# Mutating a minibinder against a Consotaella response regulator receiver domain

The starting design is an 81-residue helical minibinder that rests its second and third helices against its target, a response regulator receiver domain-containing protein from Consotaella (possibly just one domain of it). Every structure and every effect on binding described here is computed, not measured.

Target sequence: MTSLNGITVFVVDDDPDVGDSFAAILEAEGATVATVDSARRARTLVSDRHRGCLLVDVHLGSESGFSLVAFLRERGIAMPVIFMTGSVLTAEIQAAARAASAVALVRKPMAGASIVDLILSCFEREELPPARVFPAR

Starting binder: LLFFDEFRKYRFSPRLEKIYRKQAKGLSDDALKKFERRLKRFLDFYSKLFGDDSDEELSPEDQERIDRAVEAFMKRVRRRL

A model of the two together, with the target as the first chain:
């Protein structure tokens, strides 16, 4: 089954194992996946796509994923975003994800929800729900 | 070669073992160690991503999805060795 057929996903994470892992999973579901290993490269490589989605690490070395997404929004890129983090979900991180109008904020690795289902939710005709937080477990 | 025993929620099929042998063929000792390390990290990552919430038996469709993802990961890593 190819639930993500016709969907493009940009995975922005500075850990190549994480990027390769998400790409393998999402490609097996039919997505076209572009992995990008830094915010700097993402600023030039990410483009607005029909049925596109951003999967962005909160921590991209010296730069935050939130500042990257803010930059992309200012350039008119409106694709839905899912933030991911390997760290504790502090109130500050949760507030930043909500301020960015993220579809979700998830810990790596995820527990309780499929990343595929989250990506599919980005393309329902209803307005996107408020950012959802999924604790690691 | 059976370090896959740590992948407890998913049955590693003979098909996946055959794919592993194909992807590992011809690798130097150092490359094989890197390949095995990355595969182990992926299996751990994947099991937590999809398998943590339910003890329900996997459907044949879910097993095939897992097999495709594992195969795709091995191919991506192999190209980078």
């Amino acid at each position: 089954m190819t639930s993500l057929n016709g969907i493009t996903v940009f995975v922005v994470d500075d850990d190549p194992d994480v990027g390769d892992s998400f790409a393998a999973i999402l490609e097996a579901e039919g997505a076209t996946v572009a992995t990008v290993d830094s915010a700097r490269r993402a600023r030039t490589l990410v483009s607005d796509r029909h049925r596109g989605c951003l999967l962005v690490d909160v921590h991209l070395g010296s730069e935050s994923g939130f500042s990257l997404v803010a930059f992309l929004r200012e350039r008119g890129i409106a694709m839905p975003v899912i933030f991911m983090t390997g760290s504790v979900l502090t109130a500050e991180i949760q507030a930043a994800a909500r301020a960015a109008s993220a579809v979700a904020l998830v810990r790596k690795p995820m527990a309780g929800a499929s990343i595929v289902d989250l990506i599919l939710s980005c393309f329902e005709r209803e307005e996107l729900p408020p950012a959802r937080v999924f604790p690691a477990r | 070669l059976l370090f896959f025993d740590e992948f407890r929620k998913y049955r590693f099929s003979p098909r996946l073992e055959k794919i592993y042998r194909k992807q590992a063929k011809g690798l130097s000792d150092d490359a094989l160690k890197k390949f095995e390390r990355r595969l182990k990290r992926f299996l751990d990552f994947y099991s937590k991503l999809f398998g943590d919430d339910s003890d329900e038996e996997l459907s044949p469709e879910d097993q095939e999805r897992i097999d495709r993802a594992v195969e795709a990961f091995m191919k991506r890593v192999r190209r980078r060795l």

On the binder's second helix, Phe42, Phe45, Tyr46 and Phe50 gather around target Ile25, while Lys48 and Leu49 reach a target loop at Pro109 and Met110. From the third helix, Ala72 and Phe73 meet target Ala24. Around this core, binder arginines form salt bridges with the target's Asp17, Asp20, Glu27 and Glu29.

Each variant mutates the binder and is compared with the running best, initially the starting design.

## Ile19 to Leu and Ala72 to Ile

Ile19, in the first helix, makes no lasting target contact, and Ala72 touches target Ala24. Is this variant predicted to be a poorer binder than the running best?

Result: No, it is predicted to be a better one, and both mutations are carried forward. Ile72 spans target Ala24, Glu27 and Ala28, while Leu19 stays out of the interface. The larger side chain plausibly covers surface that alanine left open, though neither mutation is tested alone.

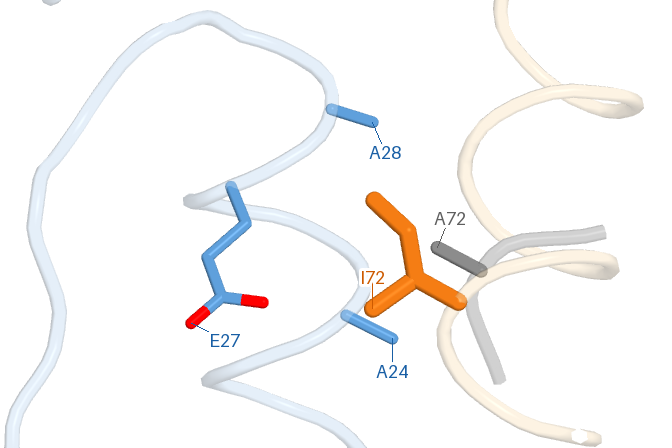
Ala72 to Ile beside target Ala24, Glu27 and Ala28, with the old side chain gray, the new one orange and target residues blue. Throughout, dashed lines are the polar contacts of just the one model drawn; some don't hold up in repeat predictions, and the text doesn't count them.

## Phe42 to Gln and Phe73 to Ala

Phe42 lies against target Ser21, Ala24 and Ile25, and Phe73 against Asp20, Ser21 and Ala24. Is the predicted binding better, worse or the same?

Result: Far worse, and the running best stands. Gln42 hydrogen-bonds to target Ser21 and the backbone of Asp17 but leaves Ala24 and Ile25, while Ala73 only grazes Ala24. The new polar bonds apparently cannot replace the nonpolar cover of both rings.

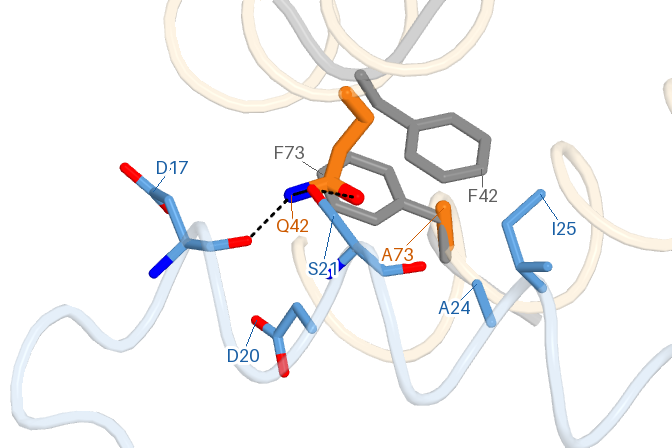
Phe42 to Gln and Phe73 to Ala, with target Asp17, Asp20, Ser21, Ala24 and Ile25.

## Phe50 to Val and Arg76 to Asp

Phe50 now just brushes target Gly112. Arg76 forms salt bridges with target Asp20 and Glu27, touches Ala23 and hydrogen-bonds to Thr35. Is modelled binding tightened or loosened?

Result: Loosened, by the look of it, so neither mutation is kept. Val50 has no persistent contact, and Asp76 puts a negative charge near target Asp20. Trading attraction for repulsion is the likelier cause.

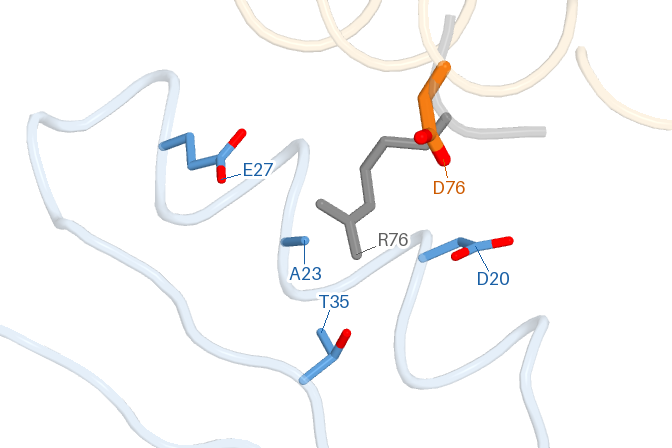
Arg76 to Asp, with target Asp20, Ala23, Glu27 and Thr35.

## Arg41 to Pro and Phe45 to Leu

Arg41 pairs with target Asp17, and Phe45 contacts target Ser21, Phe22, Ile25 and Pro109. What outcome for binding would you anticipate?

Result: A predicted decline, leaving the running best unchanged. Pro41 loses the salt bridge, and Leu45 retains only target Pro109. Proline lacks the backbone hydrogen a helix needs, so helix strain and thinner packing could both contribute.

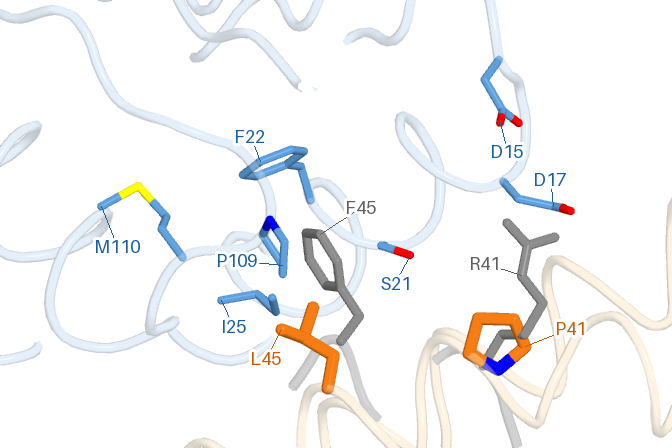
Arg41 to Pro and Phe45 to Leu, with target residues including Asp17, Phe22, Ile25 and Pro109.

## Arg65 to Glu and Phe73 to His

Arg65 forms a salt bridge with target Glu29, and Phe73 covers target Asp20, Ser21 and Ala24. With these mutations, is binding predicted to drop?

Result: Yes, it is predicted to drop, and the variant is set aside. Glu65 touches target Met1 but sits near the like charge of Glu29. His73 loses target Ser21, and binder Phe45 slips off Pro109. Repulsion and a smaller, more polar ring may each cost something.

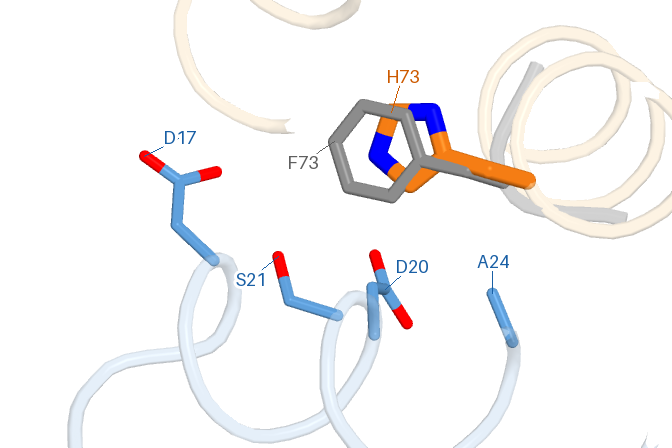
Phe73 to His, with target Asp17, Asp20, Ser21 and Ala24.

## Arg41 to Lys

Arg41 supplies a positive charge to target Asp17. How is predicted binding affected?

Result: It isn't, really, and the running best keeps arginine. Lys41 makes the same salt bridge, suggesting that either long, positive side chain serves here.

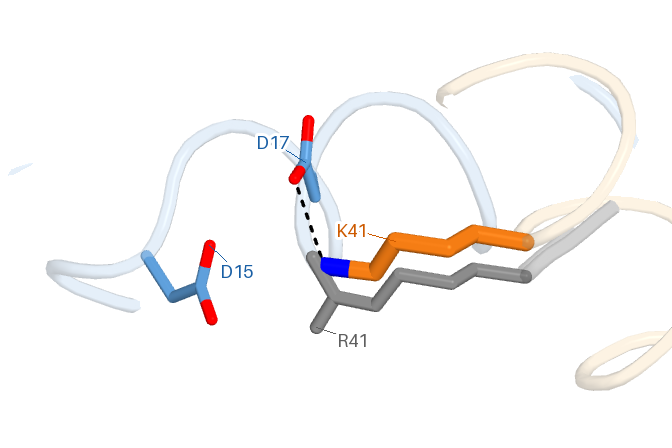
Arg41 to Lys, with target Asp15 and Asp17.

## Phe42 to Trp and Arg80 to Ser

Phe42 sits over target Ser21, Ala24 and Ile25, and Arg80 forms a salt bridge with target Asp20. Is this variant computed to bind more poorly?

Result: Yes, it is computed to be a much poorer binder, and it is dropped. Trp42 hydrogen-bonds to target Ser21 but loses Ala24 and Ile25, and Ser80 falls out of contact. Binder Phe45 also loses target Phe22 and Ile25, hinting that the bulkier ring disturbs its neighbour.

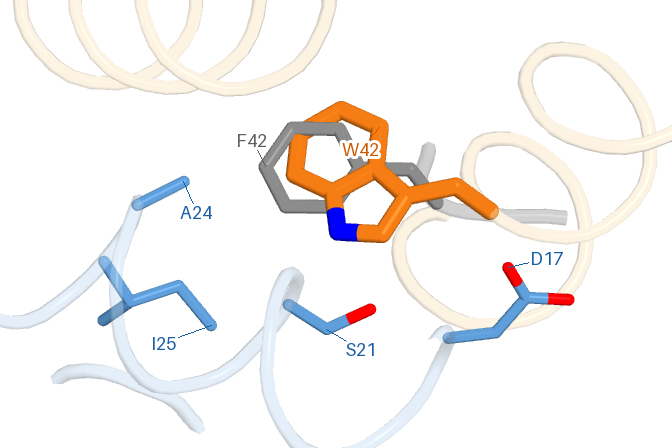
Phe42 to Trp, with target Asp17, Ser21, Ala24 and Ile25.

## Leu49 to Phe and Arg80 to Gln

Leu49 touches target Ile25 and Met110, and Arg80 pairs with target Asp20. Does the prediction come out better, worse or the same?

Result: Better, and this variant becomes the running best. Phe49 leaves target Ile25 to contact Met110, Ala113 and Ile115, while Gln80 holds Asp20 through a hydrogen bond. Binder Arg38 gains a hydrogen bond to the backbone of target Pro16. The ring may fill its nonpolar site more fully, but the credit cannot be divided between the mutations.

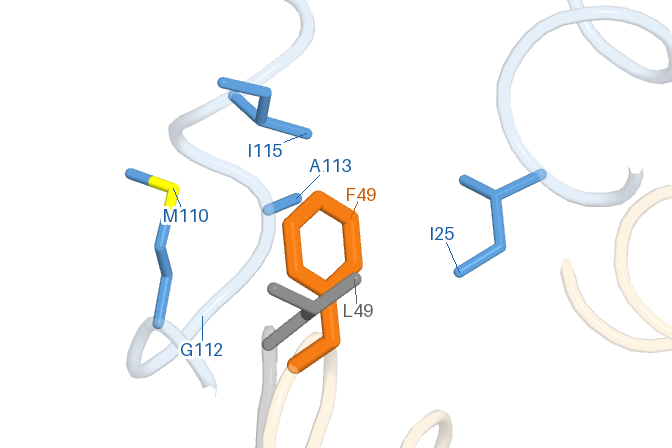
Leu49 to Phe, with target Ile25, Met110, Gly112, Ala113 and Ile115.

## Phe42 to Trp and Phe50 to Tyr

Both phenylalanines touch target Ile25, and Phe42 also meets Ser21 and Ala24. Do these mutations tighten or loosen predicted binding?

Result: They appear to loosen it greatly, and neither is retained. Trp42 again holds only target Ser21, and binder Phe45 again loses Phe22 and Ile25. Tyr50 merely skims target Ile25 and Gly112. The repeated pattern casts suspicion on the tryptophan.

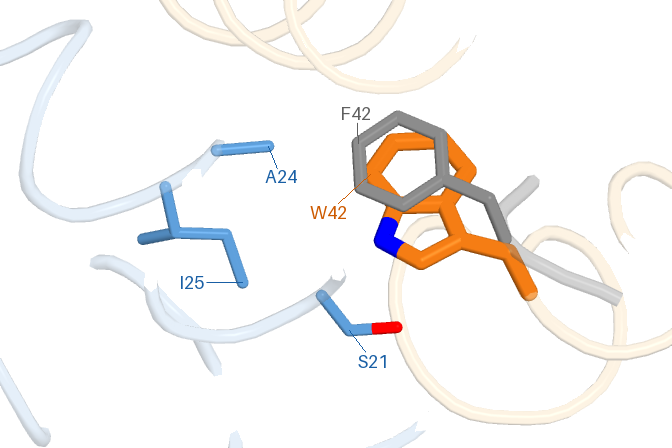
Phe42 to Trp, with target Ser21, Ala24 and Ile25.

## Phe49 to Leu and Arg68 to Trp

Phe49 contacts target Met110, Ala113 and Ile115. Arg68 rests against target Ala28 and hydrogen-bonds to its backbone. What would you expect for binding?

Result: A large predicted decline, so the running best holds. Leu49 returns to target Ile25 and Met110, and Trp68 touches Ala28 without the hydrogen bond. The loss fits a preference for phenylalanine at 49, but the change at 68 could also account for it.

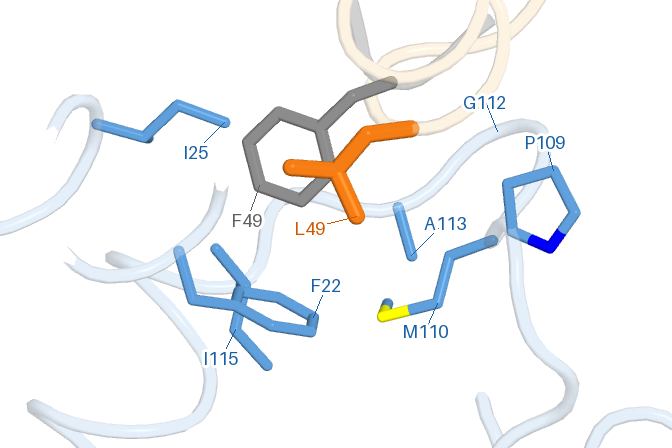
Phe49 to Leu, with target residues including Ile25, Met110, Ala113 and Ile115.

## Glu57 to Pro

Glu57 lies in the loop between the binder's second and third helices, without lasting target contact. Is binding predicted to drop?

Result: No, it is predicted to rise, and Pro57 joins the running best. Proline also stays clear of the target, though binder Phe49 gains contact with target Lys108. The contacts explain little here. A stiffer loop may help position the two binding helices.

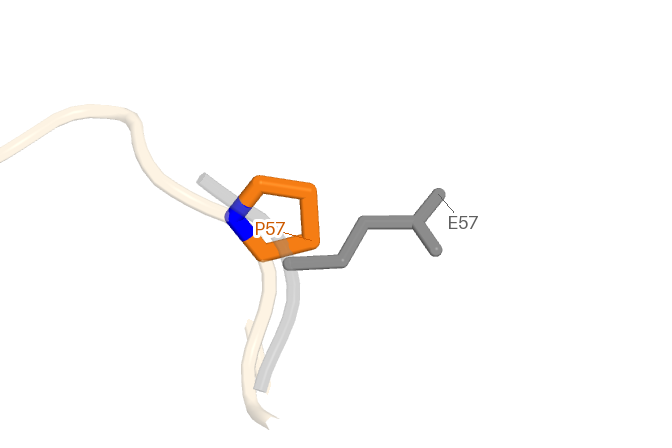
Glu57 to Pro, with no target residue near enough to be drawn.

## Arg11 to Gly

Arg11 is a loop residue with no persistent target contact. How does this mutation affect modelled binding?

Result: Negatively, and arginine stays. Gly11 is likewise out of contact, so the interface offers no explanation. Added flexibility or the loss of a positive charge might be responsible.

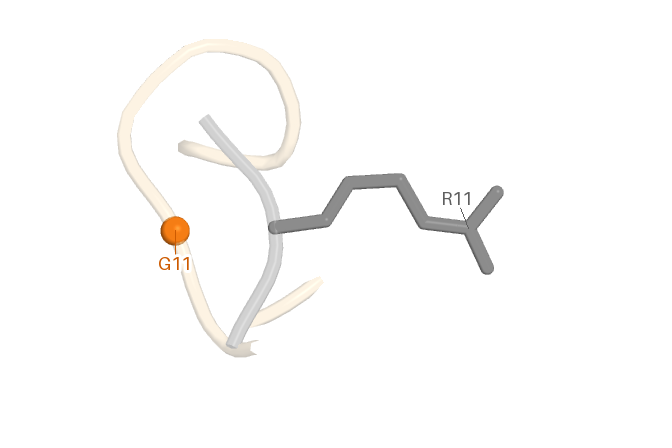
Arg11 to Gly, with the old binder laid onto the new pose and no target residue near enough to be drawn.

## Phe42 to Trp

Phe42 contacts target Ser21, Ala24 and Ile25. With this mutation alone, is the variant predicted to be a poorer binder?

Result: Yes, far poorer, and it is not kept. Trp42 hydrogen-bonds to target Ser21 but gives up Ala24 and Ile25, and binder Phe45 loses Ile25 too. Tryptophan alone is thus enough for a large predicted loss, probably because it cannot settle into the space phenylalanine fills.

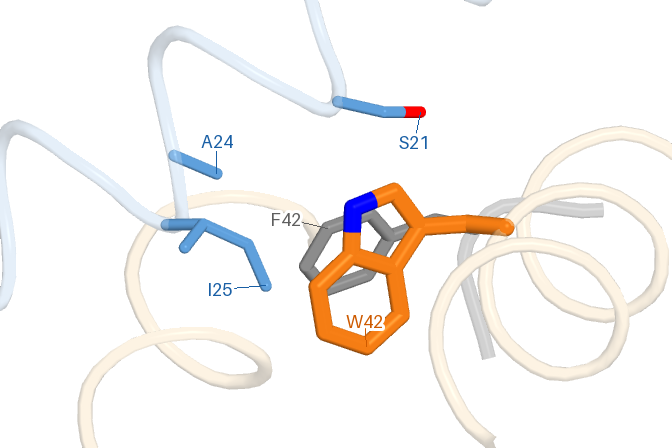
Phe42 to Trp as a single mutation, with target Ser21, Ala24 and Ile25.

## Arg38 to Gln and Arg76 to Tyr

Arg38 forms salt bridges with target Asp17 and Asp20 and hydrogen-bonds to the backbone of Pro16. Arg76 engages target Asp20, Ala23, Glu27 and Thr35. Is computed binding better, worse or the same?

Result: Much worse, and both arginines remain. Gln38 only hydrogen-bonds to target Asp17, while Tyr76 touches Ala23 and Ala24 and hydrogen-bonds to Glu27. Neutral side chains seem a poor substitute for this pair of charges over so acidic a surface.

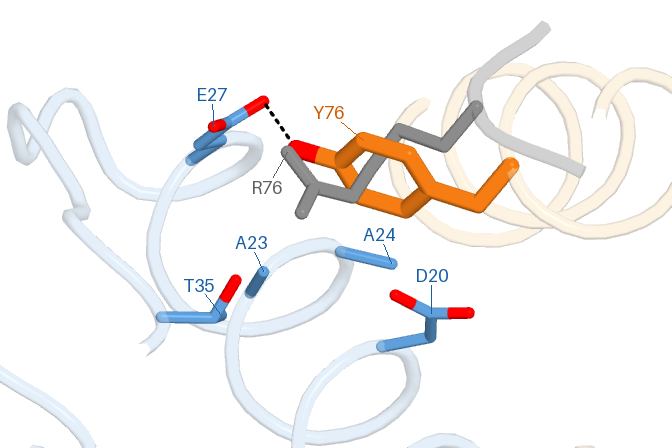
Arg76 to Tyr, with target Asp20, Ala23, Ala24, Glu27 and Thr35.

## Phe42 to Met

The Phe42 ring covers target Ser21, Ala24 and Ile25. Is predicted binding tightened or loosened?

Result: Loosened, it seems, and phenylalanine is retained. Met42 makes only glancing contact with target Ser21 and Ile25. Being nonpolar is apparently not enough, and the flat ring's shape probably matters.

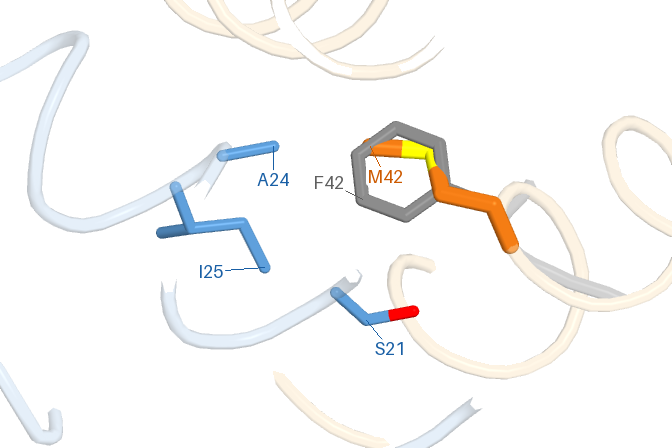
Phe42 to Met, with target Ser21, Ala24 and Ile25.

## Phe42 to His and Phe45 to Asn

Both residues touch target Ser21 and Ile25, with Phe42 also reaching Ala24 and Phe45 reaching Phe22. What outcome would you anticipate?

Result: A predicted decline, so the running best is unchanged. Both new side chains hydrogen-bond to target Ser21, and Asn45 also bonds to the backbone of Asp17. His42 keeps target Ile25 but loses Ala24, and Asn45 abandons Phe22 and Ile25. Again, polar bonds seem not to repay lost packing.

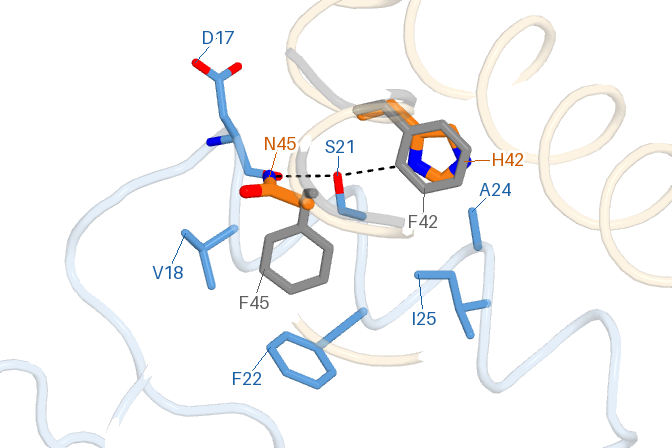
Phe42 to His and Phe45 to Asn, with target residues including Asp17, Ser21, Phe22, Ala24 and Ile25.

## Arg38 to Lys and Ala69 to Phe

Arg38 engages target Pro16, Asp17 and Asp20, while Ala69 lightly touches target Ala24, Ile25 and Ala28. Is binding predicted to drop?

Result: Yes, it is predicted to drop sharply, and the variant is discarded. Lys38 keeps only the salt bridge to target Asp17. Phe69 presses against target Ile25 and Ala28, and binder Tyr46 loses Ile25. Crowding at 69, lysine's narrower bonding capacity, or both may be at work.

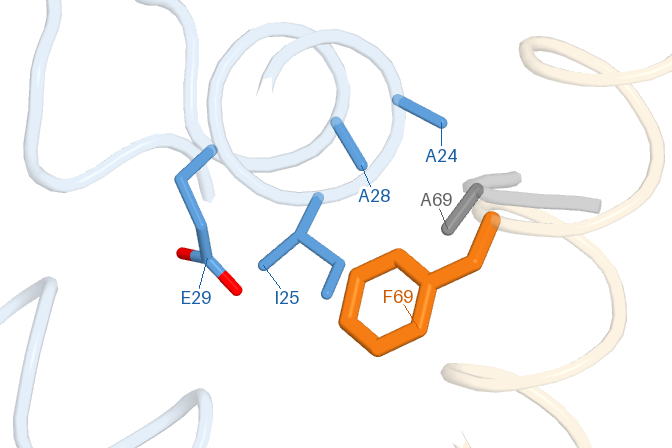
Ala69 to Phe, with target Ala24, Ile25, Ala28 and Glu29.

## Leu32 to Arg and Ser47 to Phe

Leu32 makes no lasting target contact, and Ser47 has a backbone hydrogen bond with target Arg137. How is predicted binding affected?

Result: Negatively, so neither mutation is carried forward. Neither new residue holds a contact with the target. The lost bond to target Arg137 may matter, as may changes within the binder's second helix.

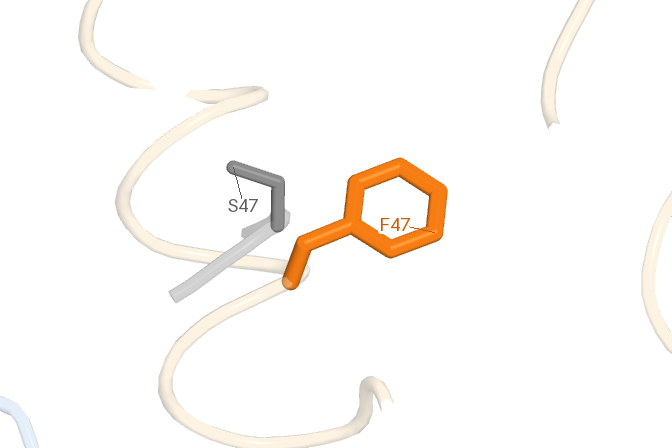
Ser47 to Phe, with no target residue near enough to be drawn.

## The best design and what the target favors

The best design carries Ile19 to Leu, Leu49 to Phe, Glu57 to Pro, Ala72 to Ile and Arg80 to Gln. It is predicted to bind far better than the start, with a confidently modelled interface.

Its sequence: LLFFDEFRKYRFSPRLEKLYRKQAKGLSDDALKKFERRLKRFLDFYSKFFGDDSDEPLSPEDQERIDRAVEIFMKRVRRQL

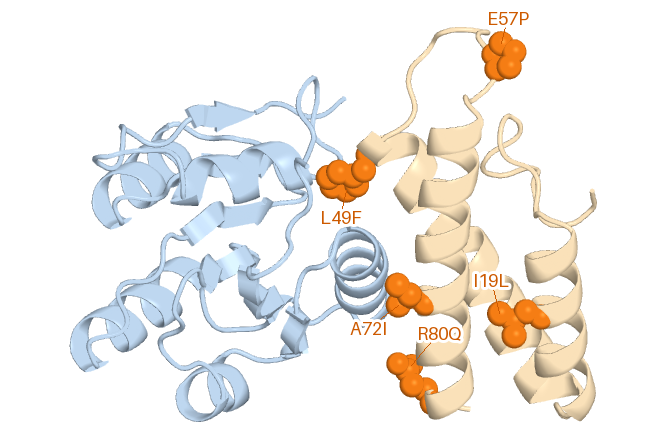
The whole final complex, with the target pale blue, the binder pale orange and side chains that differ from the start as orange spheres.

The predictions favor an aromatic core over the target's Ser21, Phe22, Ala24 and Ile25. Binder Phe42 is the clearest case, since tryptophan and methionine each do worse alone. Variants replacing Phe45 or Phe73 also decline, though always with another mutation present. The improved designs extend this core with Ile72 on the target helix and Phe49, which ends up against target Phe22, Lys108, Pro109 and Met110.

Around the core, the predictions favor positive side chains facing the target's acids: arginine at 38 for Asp17 and Asp20, arginine or lysine at 41 for Asp17, and arginine at 65 for Glu29 and at 76 for Asp20 and Glu27. Neutral glutamine serves at 80, and proline is favored at loop position 57 despite making no contact.

They disfavor acidic residues at 65 and 76, polar replacements for the core rings, proline at helical position 41, glycine at 11 and bulky aromatics at 47, 68 and 69. Apart from glycine at 11, these warnings come from paired mutations, so the blame on any one position remains an inference.